Nanobody substitutions against the S4 domain-containing protein YaaA

Target sequence, YaaA from Bacillota: MNEVKISTEFIKLDSFLKWCGAASLGSEAKIYILDEMVKVNGEICTQRGKKIRQGDVVEFNGEKYKVI

Starting nanobody, numbered sequentially along the chain: QVQLVESGGGLVQAGGSLRLSCAASGSSFSGNPNGWYRQAPGKQRELVATIFSNGRLDYADSVKGRFTISRDNAKNTVYLQMNSLKPEDTAVYYCRHWVREGGRTESYWGQGTQVTVSS

Predicted complex (target, then binder):
Amino acid sequence: MNEVKISTEFIKLDSFLKWCGAASLGSEAKIYILDEMVKVNGEICTQRGKKIRQGDVVEFNGEKYKVI
Amino acid sequence: QVQLVESGGGLVQAGGSLRLSCAASGSSFSGNPNGWYRQAPGKQRELVATIFSNGRLDYADSVKGRFTISRDNAKNTVYLQMNSLKPEDTAVYYCRHWVREGGRTESYWGQGTQVTVSS
């Protein structure tokens, strides 16, 4: 479980993947989300603009990211 | 080993057309996402066209209506048809292939093919 701090009320899912290091190119986040590779709170999420807040868990590529 | 080989680049006048090919060995394009990227001198590599696992297509706004990505699963080849080319399209074009194995996603790049559009 990786803990990832955000300093704002929320961060969009595609921005979160870049922020946490799961996606190094901006284009990677788009592909990962739209190709159903990303879960938010245990469910596949295809919304690039999904608002991610403290307490949410994002999962990609076998890694879980707890937002704090 | 997965290898991707791009071909079809070259010098073309503005308004012209080129068709790029990306042939794969060691992995199937069918059922996996693929993309074409380009990198102009002094710029970051950018995604210009995508074919998703389910066959859905997506394009960067700068190429929409002029470029078409397609896939021939029998030949294990992805294409980029580039029409109405502009000098701004000058770049090295790269094919990228994503593969899901064992719950992980890996990706592979081709070596690139140069496209030069003269005014």

All structures and binding outcomes here are computed predictions, and none has been measured.

The first candidate is P33R, in the binder's CDR1, where proline rests against target I31, D35 and M37. Is this variant worth pursuing for binding?

Prediction: No, it should bind far worse. The complex cannot be modelled with confidence, so its contacts are unknown. A long, charged side chain may fit poorly on this partly hydrophobic patch. The starting design remains the baseline, the best design so far.

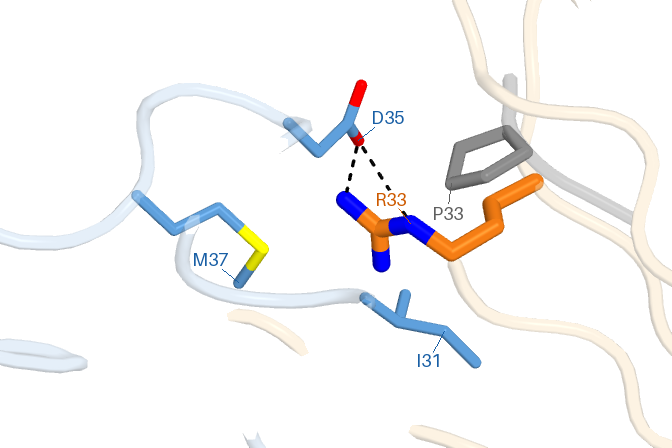
P33R beside target I31, D35 and M37, with the old side chain gray, the new one orange and target residues blue. Here and below, any dashes link polar atoms that lie close in one sampled model; the text goes by what most predictions agree on, which may be fewer bonds.

In CDR3, binder T105 touches target M37 and makes a backbone hydrogen bond to target N61. Might the T105V variant be expected to bind more poorly?

Prediction: No; it should bind better. Valine keeps both contacts, and binder G103 gains a backbone-to-backbone hydrogen bond with target G62. Exchanging a hydroxyl for a methyl may help the loop settle in this particular design. T105V joins the baseline.

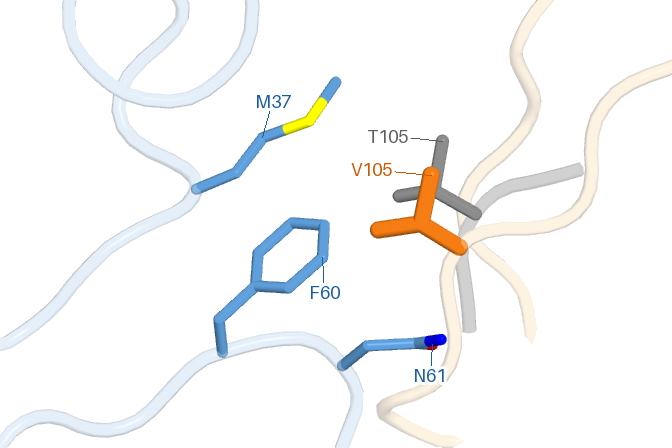
T105V with target M37, F60 and N61.

P33L replaces the binder proline that lies against target I31, D35 and M37. Will the target be bound less tightly after this substitution?

Prediction: No, more tightly. Leucine contacts target I31, Y32 and D35, while new hydrogen bonds link binder Y37 to target E28 and binder W98 to target Y32. A larger hydrophobic side chain probably fills the space beside I31 and Y32 better. P33L is carried forward.

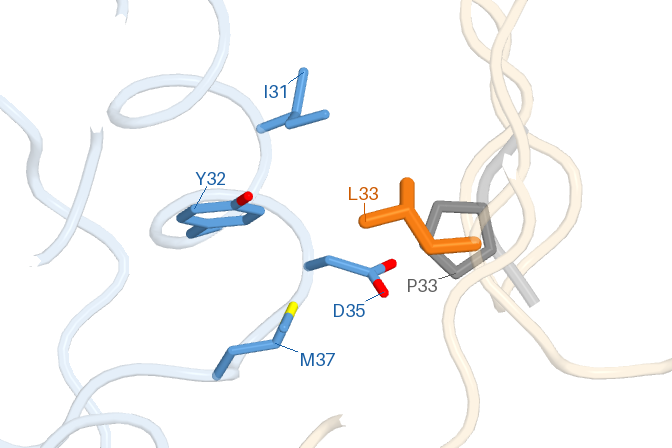
P33L with target I31, Y32, D35 and M37.

N34T+R56G changes binder N34 in CDR1, which has no lasting contact with the target, and R56 in CDR2, which grazes target L34. Is this candidate worth pursuing?

Prediction: Yes, it should bind better. Neither new residue holds a contact with the target, so the contacts do not explain the gain, and neither substitution can be credited alone. Both enter the baseline.

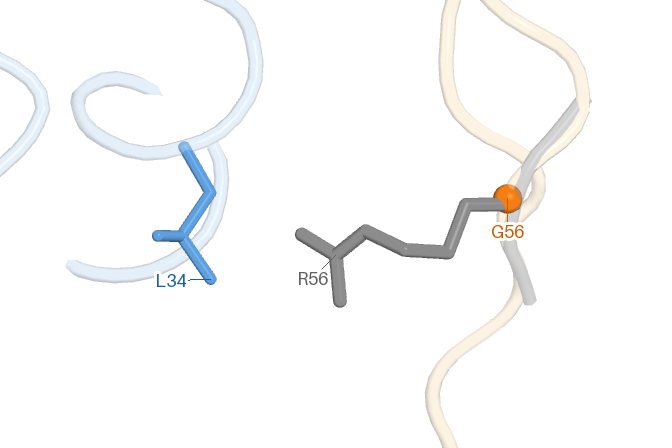
R56G with target L34.

L33P+V105T restores two starting residues. Binder L33 touches target I31, Y32 and D35, while binder V105 touches target M37 and bonds through its backbone to N61. Might this variant bind more poorly?

Prediction: Yes, far poorer binding is expected. Proline trades target Y32 for M37, and threonine keeps valine's contacts. Binder D58 gains packing against target K30, but binder R100 loses its salt bridge with target D35. The lost contacts may account for the drop, though this pair alone cannot show which substitution is responsible.

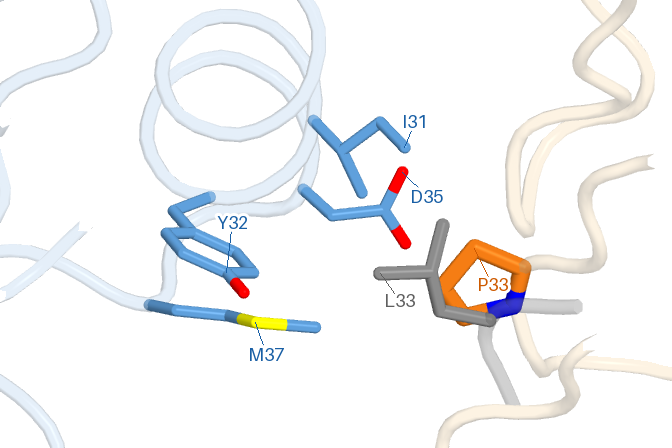
L33P with target I31, Y32, D35 and M37.

Binder W98, in CDR3, lies against target I31 and Y32. Will the target be bound less tightly after W98Y?

Prediction: Yes, much less tightly. Tyrosine reaches the same residues, but binder Y37 stops packing against target E28, and binder R100 loses its hydrogen bond and salt bridge to target D35. Tryptophan's broader ring may hold the surfaces in a position that supports these other contacts.

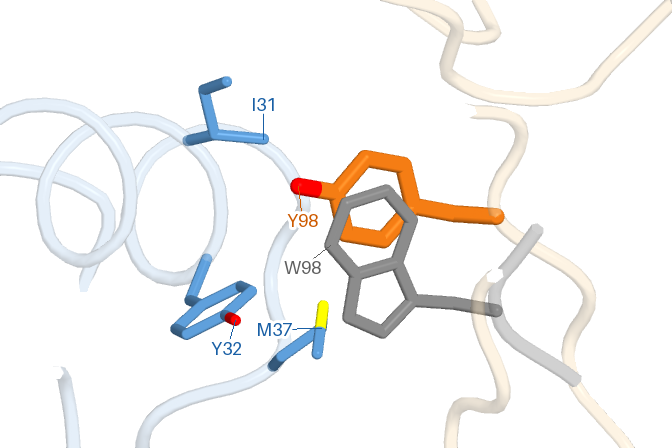
W98Y with target I31, Y32 and M37.

L33P now comes alone, removing the binder leucine that meets target I31, Y32 and D35. Is this variant worth pursuing for binding?

Prediction: No, it should bind worse. Proline again touches target M37 in place of Y32, and binder D58 again packs against target K30. This supports the idea that leucine fits the patch better. The drop is smaller than with L33P+V105T, suggesting that V105T adds to the cost in that pair.

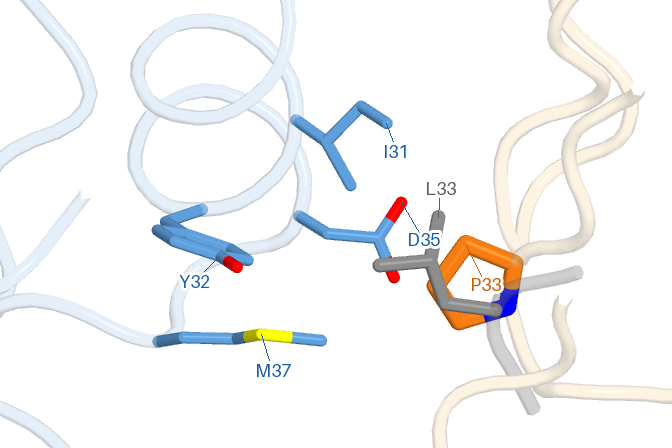
L33P with target I31, Y32, D35 and M37.

L33N+E101I replaces the same leucine on target I31, Y32 and D35, along with binder E101, a CDR3 residue with no persistent target contact. Might this candidate bind more poorly?

Prediction: Yes, much poorer binding is expected. Asparagine only hydrogen-bonds to target D35, and isoleucine finds no stable partner. Binder F52 loses its packing on D35, and binder S53 its backbone bond to it. Binder D58 gains packing on target K30 and binder R104 bonds to the backbone of target N61. Lost hydrophobic contact at position 33 is a plausible cause, but the pair does not isolate it.

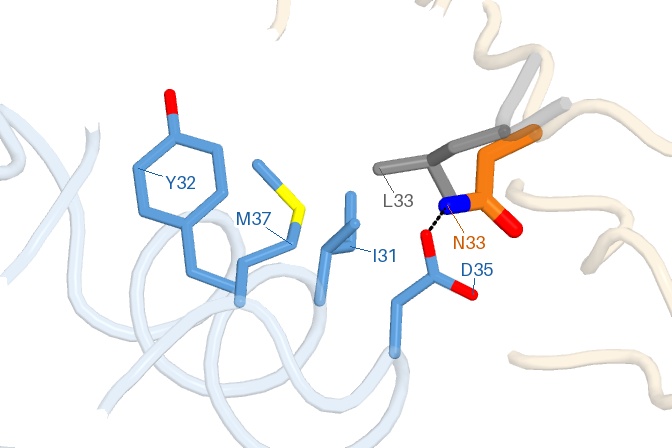
L33N with target I31, Y32, D35 and M37.

In CDR2, binder F52 covers target I31, L34 and D35. Will the target be bound less tightly after F52K?

Prediction: Yes, far less tightly. Lysine only brushes target D35, and binder W98 loses contact with target I31. A positive charge near the aspartate apparently cannot replace an aromatic ring lying on the helix.

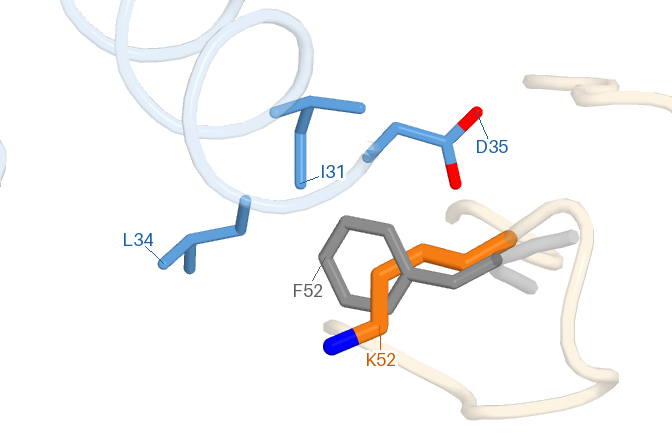
F52K with target I31, L34 and D35.

F52N puts a small, neutral, polar residue in place of that ring on target I31, L34 and D35. Is this candidate worth pursuing?

Prediction: No, it should bind far worse. Asparagine hardly reaches target D35, and packing is lost between binder L33 and target D35 and between binder Y37 and target E28. Together with lysine, this suggests that position 52 needs a broad nonpolar surface.

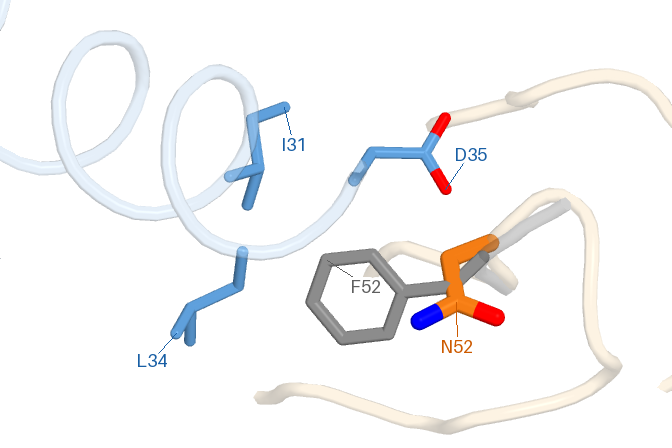
F52N with target I31, L34 and D35.

Binder R100, in CDR3, forms a salt bridge with target D35 and a hydrogen bond to its backbone. Might the R100F variant bind more poorly?

Prediction: No; binding should be similar. Phenylalanine settles on target M37, which binder L33 now touches too, while binder V105 shifts its packing from M37 to target F60 and N61. The new packing may offset the lost polar bonds. The baseline keeps R100.

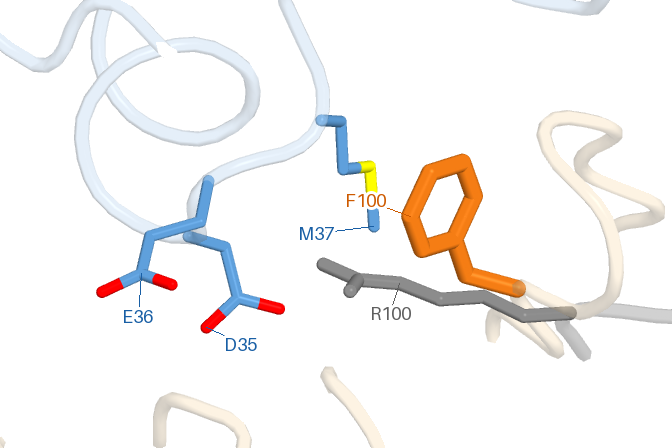
R100F with target D35, E36 and M37.

T50M+S53H alters the binder's CDR2, where T50 touches target I31 and S53 hydrogen-bonds to target D35 through both backbone and side chain. Will the target be bound less tightly afterward?

Prediction: Yes, much less tightly. Methionine still touches target I31, and histidine bonds to and packs against target D35 and E36, but binder W98 loses contact with I31. The added bulk may disturb the fit around the helix despite the extra bonds. Neither substitution can be blamed alone.

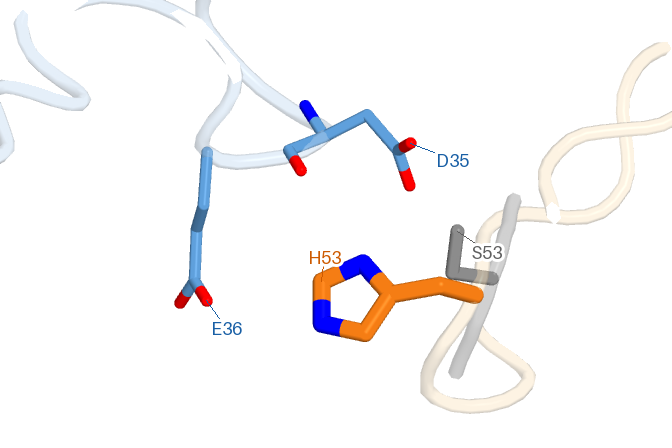
S53H with target D35 and E36.

Binder S28, in CDR1, makes no sustained contact with the target. Is the S28I variant worth pursuing for binding?

Prediction: No, it should bind worse. Isoleucine makes no sustained contact either, while binder R104 gains a hydrogen bond to the backbone of target N61 and a salt bridge with target E63. These contacts do not explain the decline.

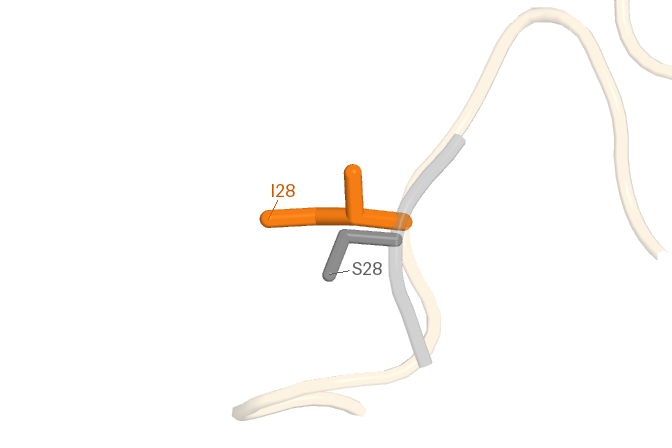
S28I, with no target residue near enough to be drawn.

S53P+G103V changes the binder serine that hydrogen-bonds to target D35 and the CDR3 glycine whose backbone pairs with that of target G62. Might this candidate bind more poorly?

Prediction: Yes, poorer binding is expected. Valine keeps the bond to target G62 and adds packing there. Proline touches target D35 without hydrogen-bonding to it, and binder L33 loses its D35 contact. Proline has neither a backbone NH nor a hydroxyl, which could explain the drop, although valine may also contribute.

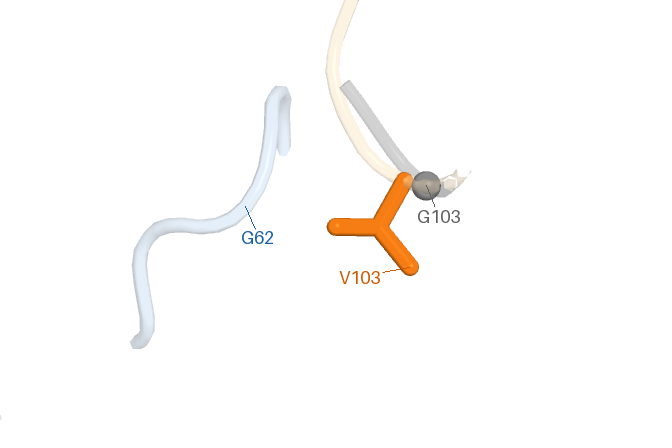
G103V with target G62.

W98M puts a flexible chain in place of the binder's ring on target I31 and Y32. Will the target be bound less tightly?

Prediction: Yes, less tightly. Methionine keeps target Y32 but misses I31, and binder R96 gains a hydrogen bond to Y32. Like tyrosine, methionine seems unable to reproduce the size and shape of tryptophan.

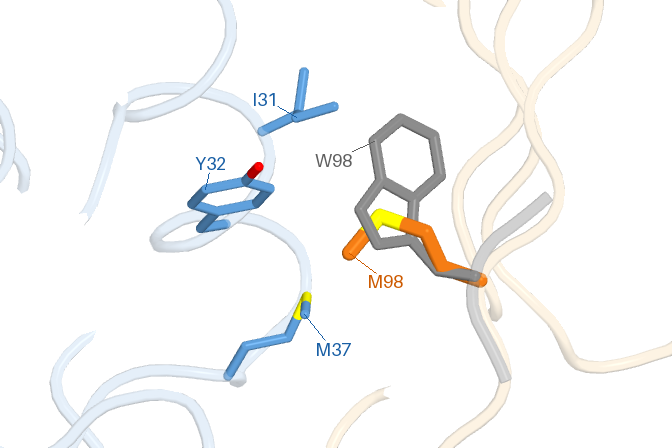
W98M with target I31, Y32 and M37.

V105T alone replaces the binder valine that touches target M37 and bonds through its backbone to target N61. Is this variant worth pursuing?

Prediction: Not for binding, which should be about unchanged. Threonine keeps both contacts, probably because its shape resembles valine's. The earlier advantage of valine appears to depend on the surrounding sequence, perhaps on having proline at binder position 33. The baseline keeps V105.

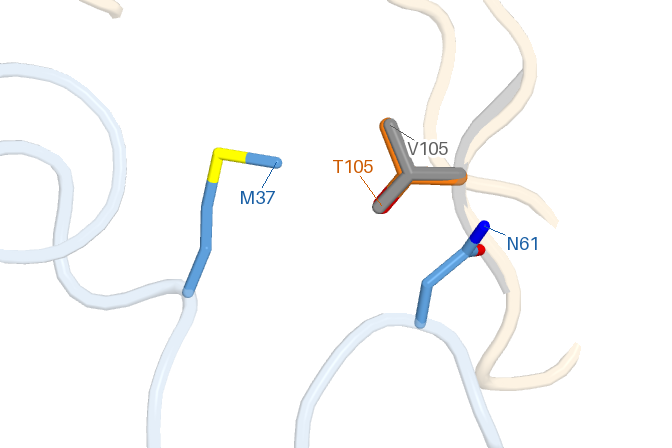
V105T with target M37 and N61.

L33N, on its own, puts a polar amide where the binder's leucine meets target I31, Y32 and D35. Might this variant bind more poorly?

Prediction: Yes, far poorer binding is expected. No reliable arrangement of the complex emerges, so new contacts cannot be described. L33N is enough for a large loss without E101I, consistent with a preference for a hydrophobic side chain here.

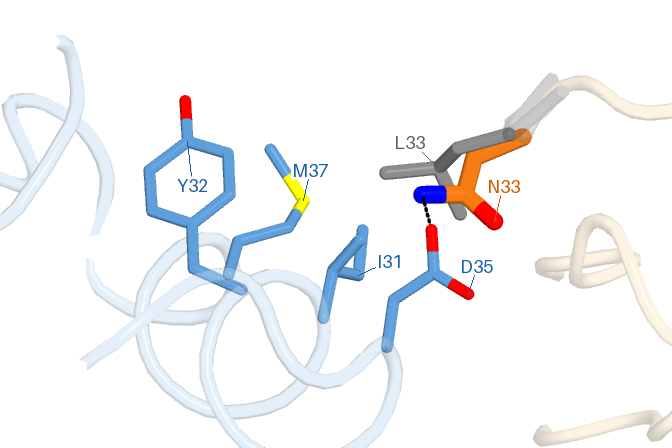
L33N with target I31, Y32, D35 and M37.

The best design overall carries P33L+N34T+R56G+T105V. It is predicted to bind far better than the starting nanobody, and its interface is modelled with confidence.

Final sequence: QVQLVESGGGLVQAGGSLRLSCAASGSSFSGNLTGWYRQAPGKQRELVATIFSNGGLDYADSVKGRFTISRDNAKNTVYLQMNSLKPEDTAVYYCRHWVREGGRVESYWGQGTQVTVSS

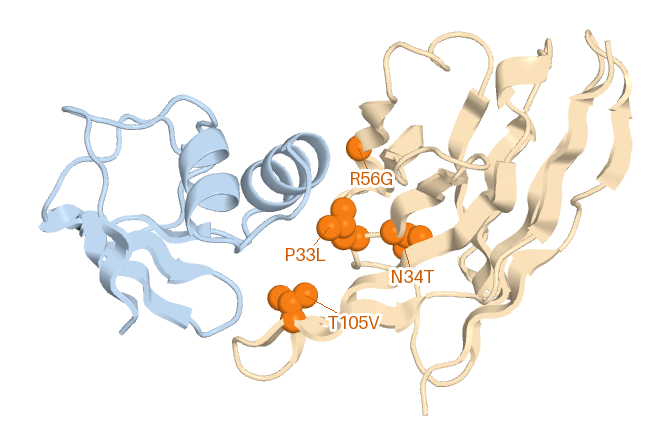
The whole final complex, with the target pale blue, the binder pale orange and side chains that differ from the start as orange spheres.

The predictions favor a binder that covers target I31, Y32 and L34 with well-fitted hydrophobic side chains: leucine at binder position 33, phenylalanine at 52 and tryptophan at 98. Binder L47 and T50 also lie against target I31. Polar contacts surround this patch, with binder S53 and R100 meeting target D35, binder Y37 and R96 meeting target E28, and binder D58 meeting target K30. Binder positions 37, 47, 58 and 96 are never varied, so their preferences remain untested.

Parts of CDR3 appear more tolerant. Position 100 accepts phenylalanine as well as arginine. Positions 103 and 105 use their backbones to bond to target G62 and N61, and valine at 105 does as well as threonine or better. The predictions also favor N34T+R56G as a pair, for no evident reason at the interface.

They disfavor arginine, asparagine or proline at binder position 33, polar or charged replacements for F52, smaller replacements for W98, and S28I, T50M+S53H and S53P+G103V. Extra hydrogen bonds alone do not ensure better predicted binding, and the favored designs preserve both the hydrophobic fit around target I31 and the bonds from binder S53 to target D35.